Q: A phenylalanine on a helix, with small alanines close by, stands out at this site on HypA, a hydrogenase maturation factor from Actinomycetes.

The target sequence is: MHEVALSQQLARVVARGAAGREVLSVQVEVGHLRQVVPEALRFAWSAVRKNTLQGPAELHITEIPAVIVCQECHAQTQLGEYLDFRCGQCSSREVETISGEEFRVVSIDVTPERNH

The starting minibinder, 71 residues long, is: GKWEVDEFSVKEIKNGNGNPVWKGLLRFRKDSGEVLEYELLIPFTEEKKEEAKKEILQEMEDFKKFVLANQ

A model of the two together, with the target as the first chain:
């Protein structure tokens, strides 16, 4: 179940960056090619973060579109739901992926650092 | 309220290019009317049809267990 595994990965990264501080929000970028179901990721996050983080830890997801570039005609094509790896201009399958594989924490918002 | 499974189905459909895809739909509902959906699409070749079906079923079953255990 990759949304649960991704949420666990996110929680570990966020916990390290927070260093014991309360987490207010988390900004993540998720590429369209990762095939993440946002509602599933949010549900998994809500469960996982309660066990690992302090604070509301609101998850903000930005989807990065999947874009390919055609090696034949050099047109760029944004892929839709069905991930058809063909140039939208000439239908060639000689394409390269230039975006859509991202999964990263962009930033976290935390409370001020506590005394040790 | 508790989440209850409202839908758990896998069916073969065709994508926009006419290629076969397994569509998995897992839906939960609370008595409040709140809904949580988990939809998966896995394309397959005839050679990998049953393997892909097992994969999508396993993904759906794992998420179902997670939701029911974390409510």
């Amino acid at each position: 179940m990759h949304e649960v595994a991704l949420s666990q990965q996110l929680a570990r990264v966020v916990a390290r960056g927070a260093a014991g501080r309360e987490v207010l929000s988390v900004q993540v970028e998720v590429g369209h090619l990762r095939q993440v179901v946002p509602e599933a990721l949010r549900f998994a996050w809500s469960a996982v973060r309660k066990n690992t983080l302090q604070g509301p830890a609101e998850l903000h997801i930005t989807e990065i579109p999947a874009v390919i570039v055609c090696q034949e005609c050099h047109a760029q094509t944004q892929l839709g739901e069905y991930l058809d790896f063909r140039c939208g201009q000439c239908s060639s399958r000689e394409v390269e992926t230039i975006s859509g594989e991202e999964f990263r924490v962009v930033s976290i918002d935390v409370t001020p650092e506590r005394n040790h | 309220g508790k989440w209850e499974v409202d839908e758990f189905s896998v069916k073969e459909i065709k994508n926009g290019n006419g290629n076969p895809v397994w569509k998995g739909l897992l839906r939960f509902r609370k008595d409040s009317g709140e809904v949580l959906e988990y939809e998966l699409l896995i394309p397959f070749t005839e050679e990998k049809k049953e393997e892909a079906k097992k994969e999508i079923l396993q993904e759906m079953e794992d998420f179902k267990k997670f939701v029911l255990a974390n409510q």

How do the two meet?

A: That phenylalanine is the target's F43. The binder's helix lies against it and the target's N-terminus, while the binder's strands run past target V37 and E39 and reach the loop holding E81, Y82 and D84. All structures and binding effects here are computed estimates, untested by experiment.

Q: What does E59R do?

A: E59, on the binder's helix, only grazes target M1 and H2. The mutant is predicted to bind far more tightly and becomes the working design. R59 rests against target H2, forms a salt bridge with E3 and hydrogen-bonds to the Q35 backbone. Binder D62 also gains a hydrogen bond to the target's M1 backbone, and binder F63 meets target F43. A long, positive side chain probably suits this acidic spot.

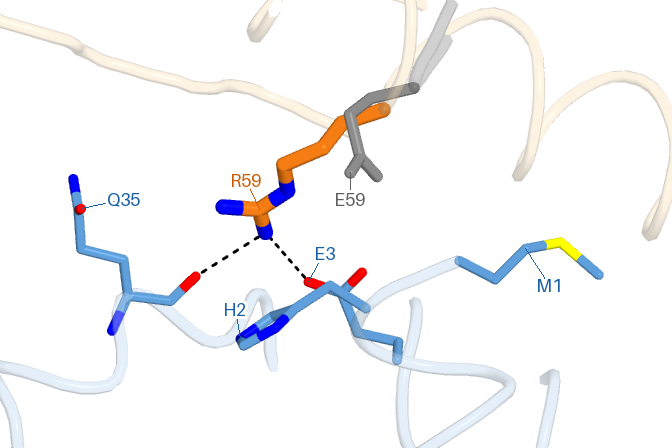
E59R is shown near target M1, H2, E3 and Q35, with the old side chain gray, the new one orange and target residues blue. Only one of the repeated predictions is pictured each time, with dashes for its possible hydrogen bonds; the text follows the consensus of the predictions, so the two can differ.

Q: And F66A?

A: From the helix, F66 covers target V4, F43, A44 and A47. Computed binding goes down sharply, so F66 stays. Alanine just brushes target M1 and F43, while binder W3 loses target F43 and binder Y38 loses target E3. Removing the ring likely leaves a hydrophobic patch unfilled and unsettles its surroundings.

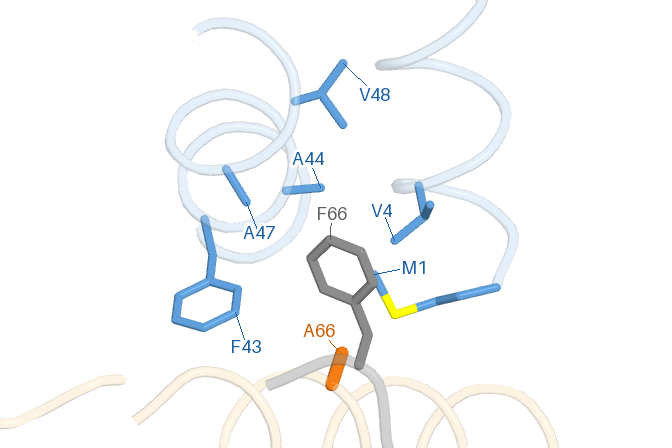
F66A is shown with target M1, V4, F43, A44, A47 and V48.

Q: What about N15D?

A: N15, on the first strand, leans on target Y82. This mutant outperforms the working design in silico, and the change is carried forward. D15 keeps that contact and sits near the like charge of target D84, but binder N19 gains a hydrogen bond to D84. That indirect gain may outweigh the repulsion.

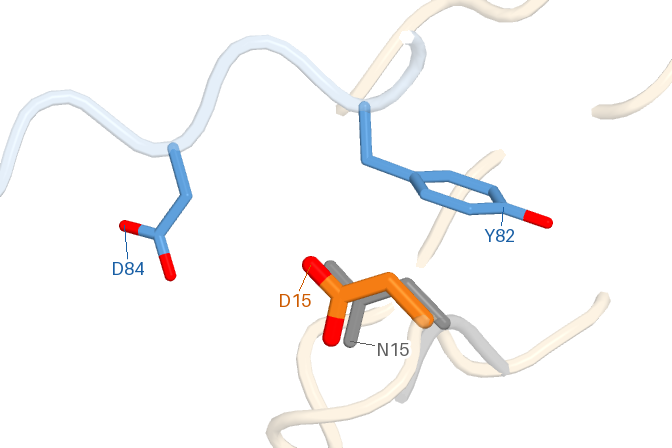
N15D appears beside target Y82 and D84.

Q: What happens with R59E?

A: R59 engages target H2, E3 and the Q35 backbone. The reversal is far inferior by the score, and arginine is retained. Glutamate hydrogen-bonds to the target's H2 backbone but puts a negative charge beside E3, and binder N19 and D62 lose their hydrogen bonds to the target. This supports charge pairing as arginine's advantage.

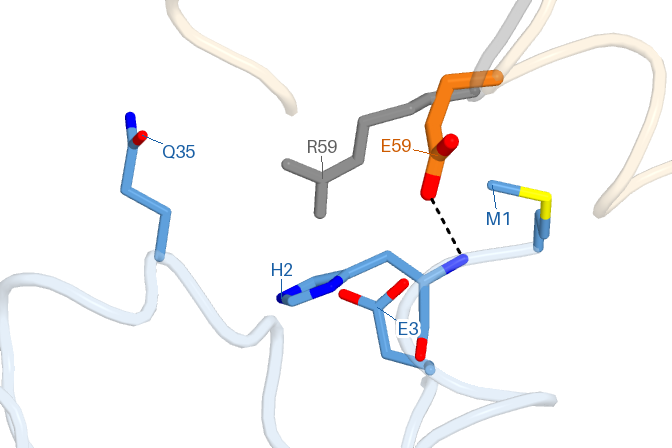
R59E is drawn with target M1, H2, E3 and Q35.

Q: How does L36R fare?

A: L36, on the third strand, lies against target E39 and F43. The mutant is predicted to bind much more weakly and is set aside. Arginine finds no lasting partner, even with target E39 nearby, and binder W3 and Y38 lose target F43 and E3 respectively. Nonpolar packing seems to matter more here than a possible charge pair.

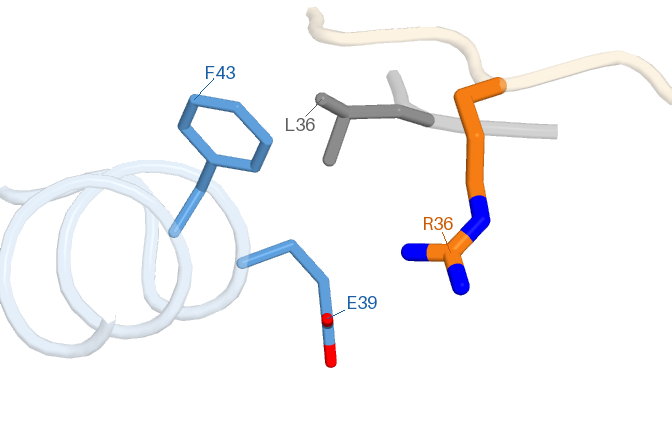
L36R is shown near target E39 and F43.

Q: And F66L?

A: The F66 ring spans target V4, F43, A44 and A47. Leucine underperforms badly in silico and is not kept. It still meets V4, F43 and A44 but misses A47. Binder N70 picks up target F43, while binder W3 loses it and binder L36 loses target E39. Together with alanine, this suggests that the patch needs the breadth of a ring as well as hydrophobicity.

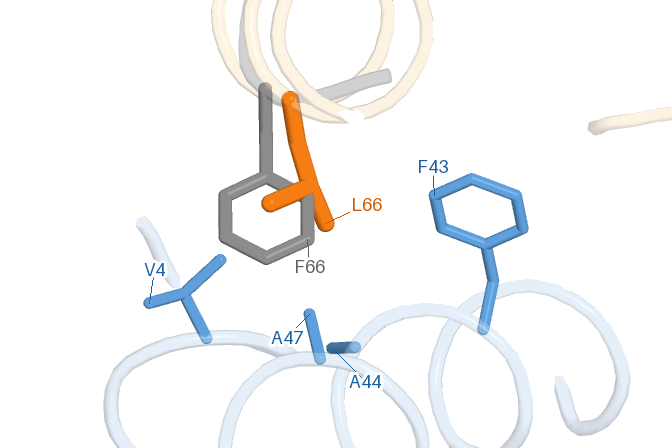
F66L appears with target V4, F43, A44 and A47.

Q: What does D15L do?

A: D15 touches target Y82, close to the negative D84. Computed binding goes down, so aspartate remains. Leucine keeps the Y82 contact and removes the like-charge pairing, but binder V21 comes away from Y82. The bulkier nonpolar side chain may disturb the packing next to it.

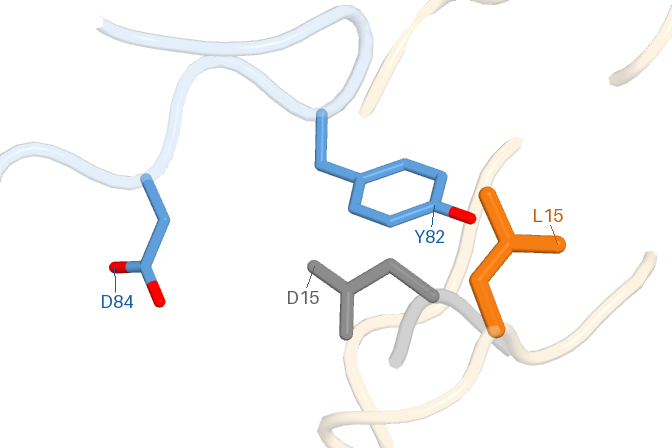
D15L is drawn beside target Y82 and D84.

Q: What about N19H?

A: N19, on the second strand, hydrogen-bonds to target D84. The mutant is inferior by the score and is dropped. Histidine hardly reaches D84, binder N17 loses its own hydrogen bond to it, and binder D15 is no longer close to it. The ring probably fits this small polar cluster less well than the amide.

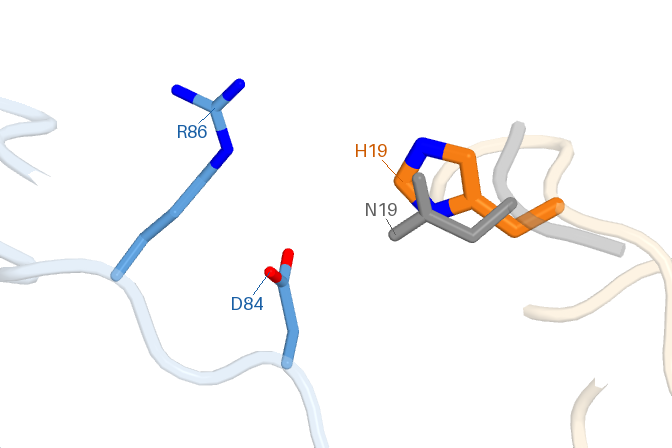
N19H is shown with target D84 and R86.

Q: How does L40V compare?

A: L40, on the third strand, has only glancing contact with target Q35 and V37. The mutant is predicted to bind more weakly, so leucine stays. Valine skims V37 alone. Such faint contacts do little to explain the loss.

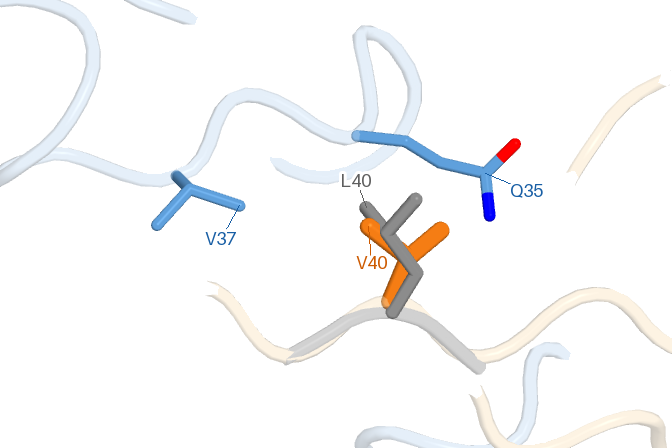
L40V appears near target Q35 and V37.

Q: And L41R?

A: L41, on the same strand, rests on target E81 and Y82 and makes a backbone hydrogen bond to Q35. Arginine underperforms in silico and is not adopted. It preserves the backbone bond and forms a salt bridge with E81, but gives up leucine's packing. A salt bridge that competes with water may not repay the lost cover on Y82.

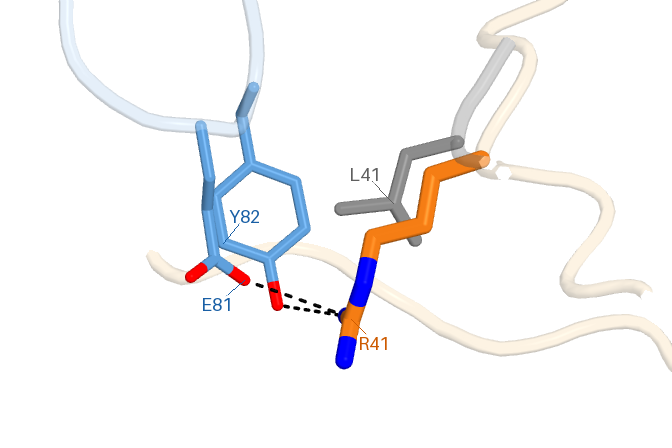
L41R is drawn with target E81 and Y82.

Q: What happens with P43Y?

A: The binder's P43, further along the third strand, scarcely meets target Y82. Computed binding drops steeply, and proline is kept. Tyrosine does settle against Y82, but binder N19 loses its hydrogen bond to target D84. Added bulk, or the loss of proline's backbone restraint, may shift this part of the binder.

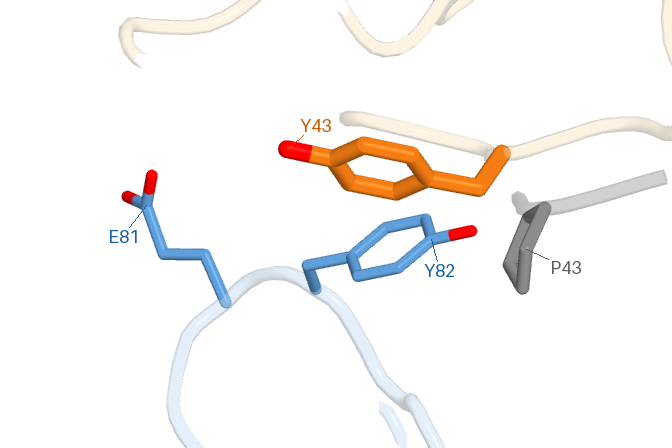
P43Y is shown beside target E81 and Y82.

Q: What about F63L?

A: F63, on the helix, presses against target A40 and F43. The mutant is far inferior by the score, leaving the working design as it is. No reliable bound arrangement emerges, so leucine's contacts cannot be described. The aromatic ring plausibly helps seat the binder on the target's helix.

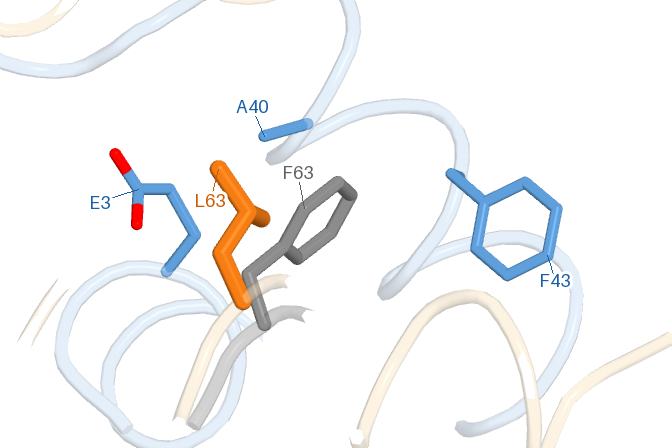
F63L is laid onto the earlier design's pose, with target E3, A40 and F43.

Q: How does D62I fare?

A: D62, also on the helix, lies against target M1 and hydrogen-bonds to its backbone. This mutant is predicted to bind far more weakly and is discarded. Its placement on the target is too uncertain to read. Isoleucine's side chain cannot make that hydrogen bond, and its branching close to the backbone may also fit poorly.

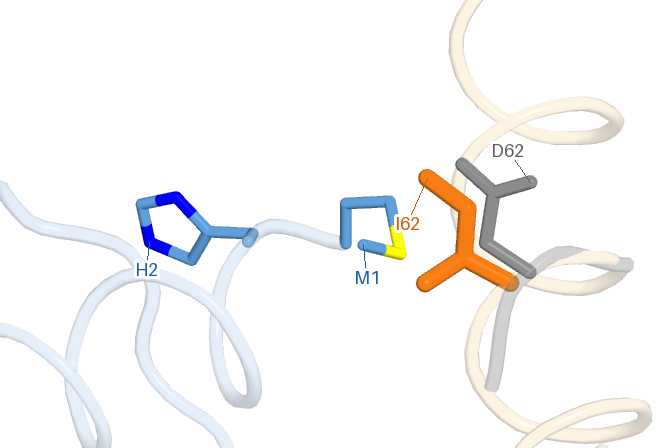
D62I is overlaid on the earlier design's pose, beside target M1 and H2.

Q: And Y38N?

A: From the third strand, Y38 contacts target E3, V37 and A40 and hydrogen-bonds to E3. Asparagine underperforms by a wide margin in silico, so tyrosine stays. The model gives no dependable position for the mutant. Asparagine is probably too short to supply both the ring's packing and the hydroxyl's reach.

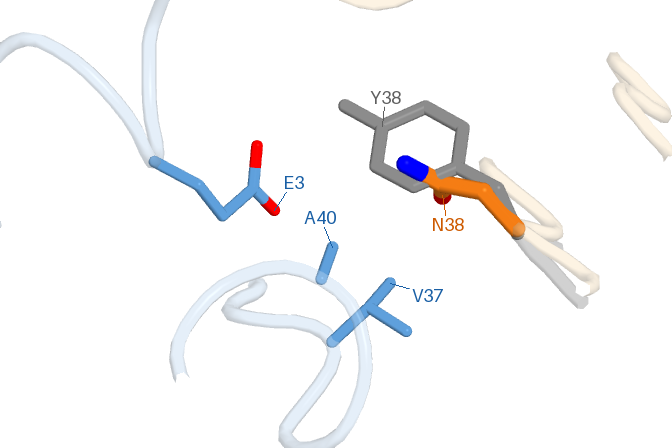
Y38N appears with target E3, V37 and A40.

Q: What does E37M do?

A: E37, on the same strand, makes a backbone hydrogen bond to target E39. Computed binding is essentially unchanged, and the working design keeps glutamate. Methionine makes only light contact with target V37 and E39, and the bond is no longer seen. Neither side chain appears to contribute much.

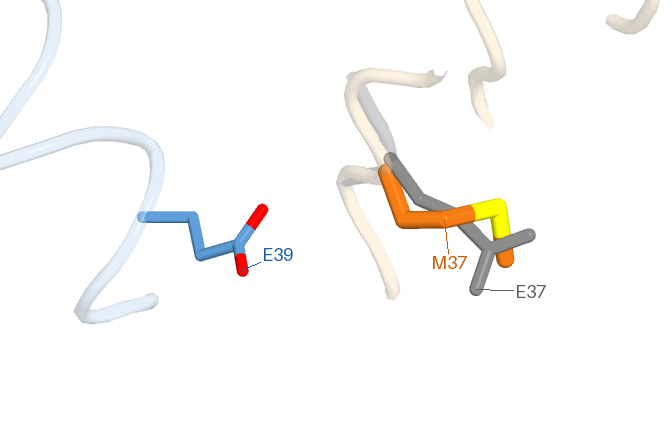
E37M is drawn next to target E39.

Q: What about D62W?

A: D62 holds target M1 through packing and a hydrogen bond to its backbone. The mutant is predicted to bind more weakly and is not carried forward. Tryptophan still lies against M1 but lacks the bond. Both replacements here point to the value of that polar contact, and retained packing may be why tryptophan costs less than isoleucine.

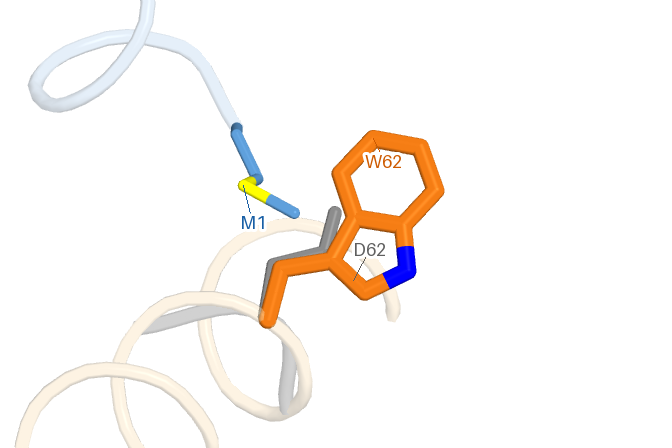
D62W is shown with target M1.

Q: How does D15G compare?

A: D15 sits against target Y82 and near D84. The two designs are about level by the score, so aspartate stays. Glycine has little contact with Y82. Binder N19 trades its hydrogen bond to target D84 for one to the Y82 backbone while resting against D84, and binder P43 meets target L83. These adjustments may compensate, which suggests that aspartate itself is not essential.

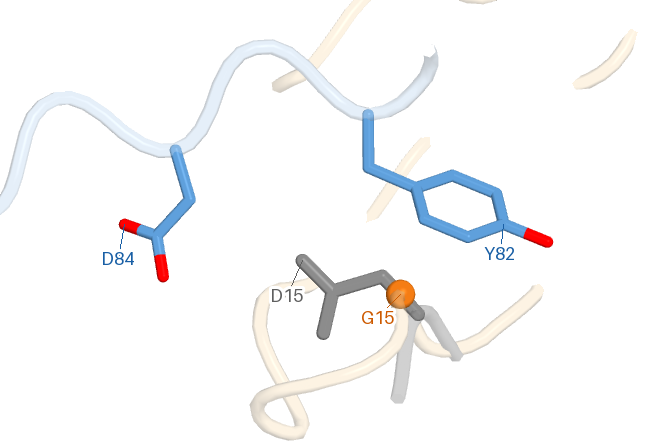
D15G appears near target Y82 and D84.

Q: And I42T?

A: I42, on the third strand, only brushes target Q35. The mutant performs about equally in silico and is not taken up. Threonine touches Q35 just as lightly. Binder D62 loses its hydrogen bond to the target's M1 backbone, so that bond alone probably does not account for the losses when D62 is replaced.

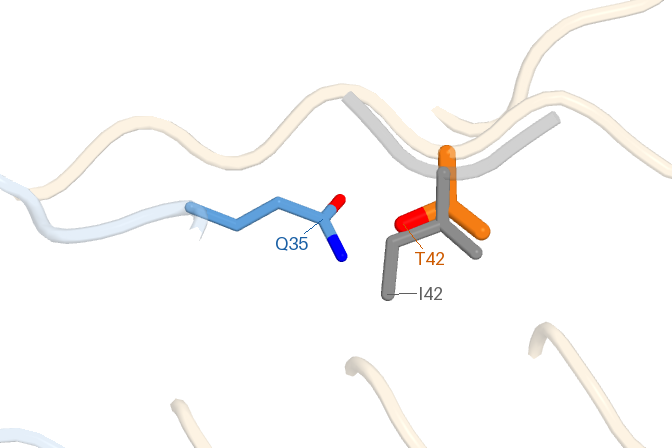
I42T is drawn beside target Q35.

Q: What happens with G16P?

A: G16, in the loop after the first strand, has no consistent contact with the target. Computed binding goes up, and the change joins the working design. Proline lies against target Y82. Its ring likely offers a good surface to the aromatic side chain, and it may also stiffen the loop that carries binder N17.

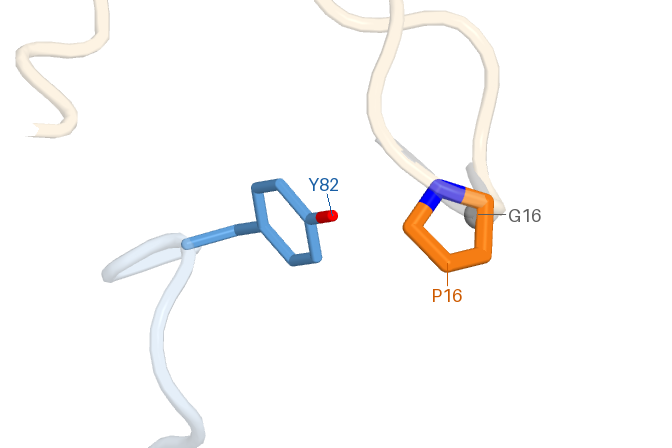
G16P is shown with target Y82.

Q: Which design comes out best overall?

A: The one carrying E59R+N15D+G16P, which is predicted to bind far more tightly than the start and has a confidently modeled interface.

Its sequence is: GKWEVDEFSVKEIKDPNGNPVWKGLLRFRKDSGEVLEYELLIPFTEEKKEEAKKEILQRMEDFKKFVLANQ

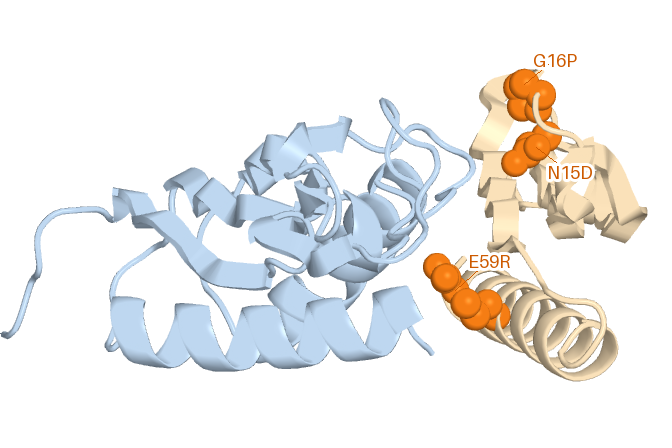
The whole final complex is shown with the target pale blue, the binder pale orange and the side chains that differ from the start as orange spheres.

Q: What does this target want from a binder?

A: The predictions favor broad hydrophobic cover around target F43, supplied by phenylalanines at binder positions 63 and 66 and leucine at 36. At the target's N-terminus, they favor binder R59 to pair with target E3, binder Y38 to combine packing with a hydrogen bond to the same glutamate, and the small, polar binder D62 against target M1.

Around target Y82, they favor compact packing from binder P16, V21 and L41, with binder N17 and N19 offering hydrogen bonds to target D84. Binder position 15 does as well with glycine as with aspartate, and positions 37 and 42 tolerate the changes tried.

On the binder, the predictions argue against shrinking the aromatics at 38, 63 and 66, placing an acid at 59, swapping the leucines at 36 or 41 for arginine, and putting bulky nonpolar side chains at 15 or 62. They also favor keeping N19 over histidine and leaving L40 and P43 alone, since even a residue that hardly touches the target can be costly to change.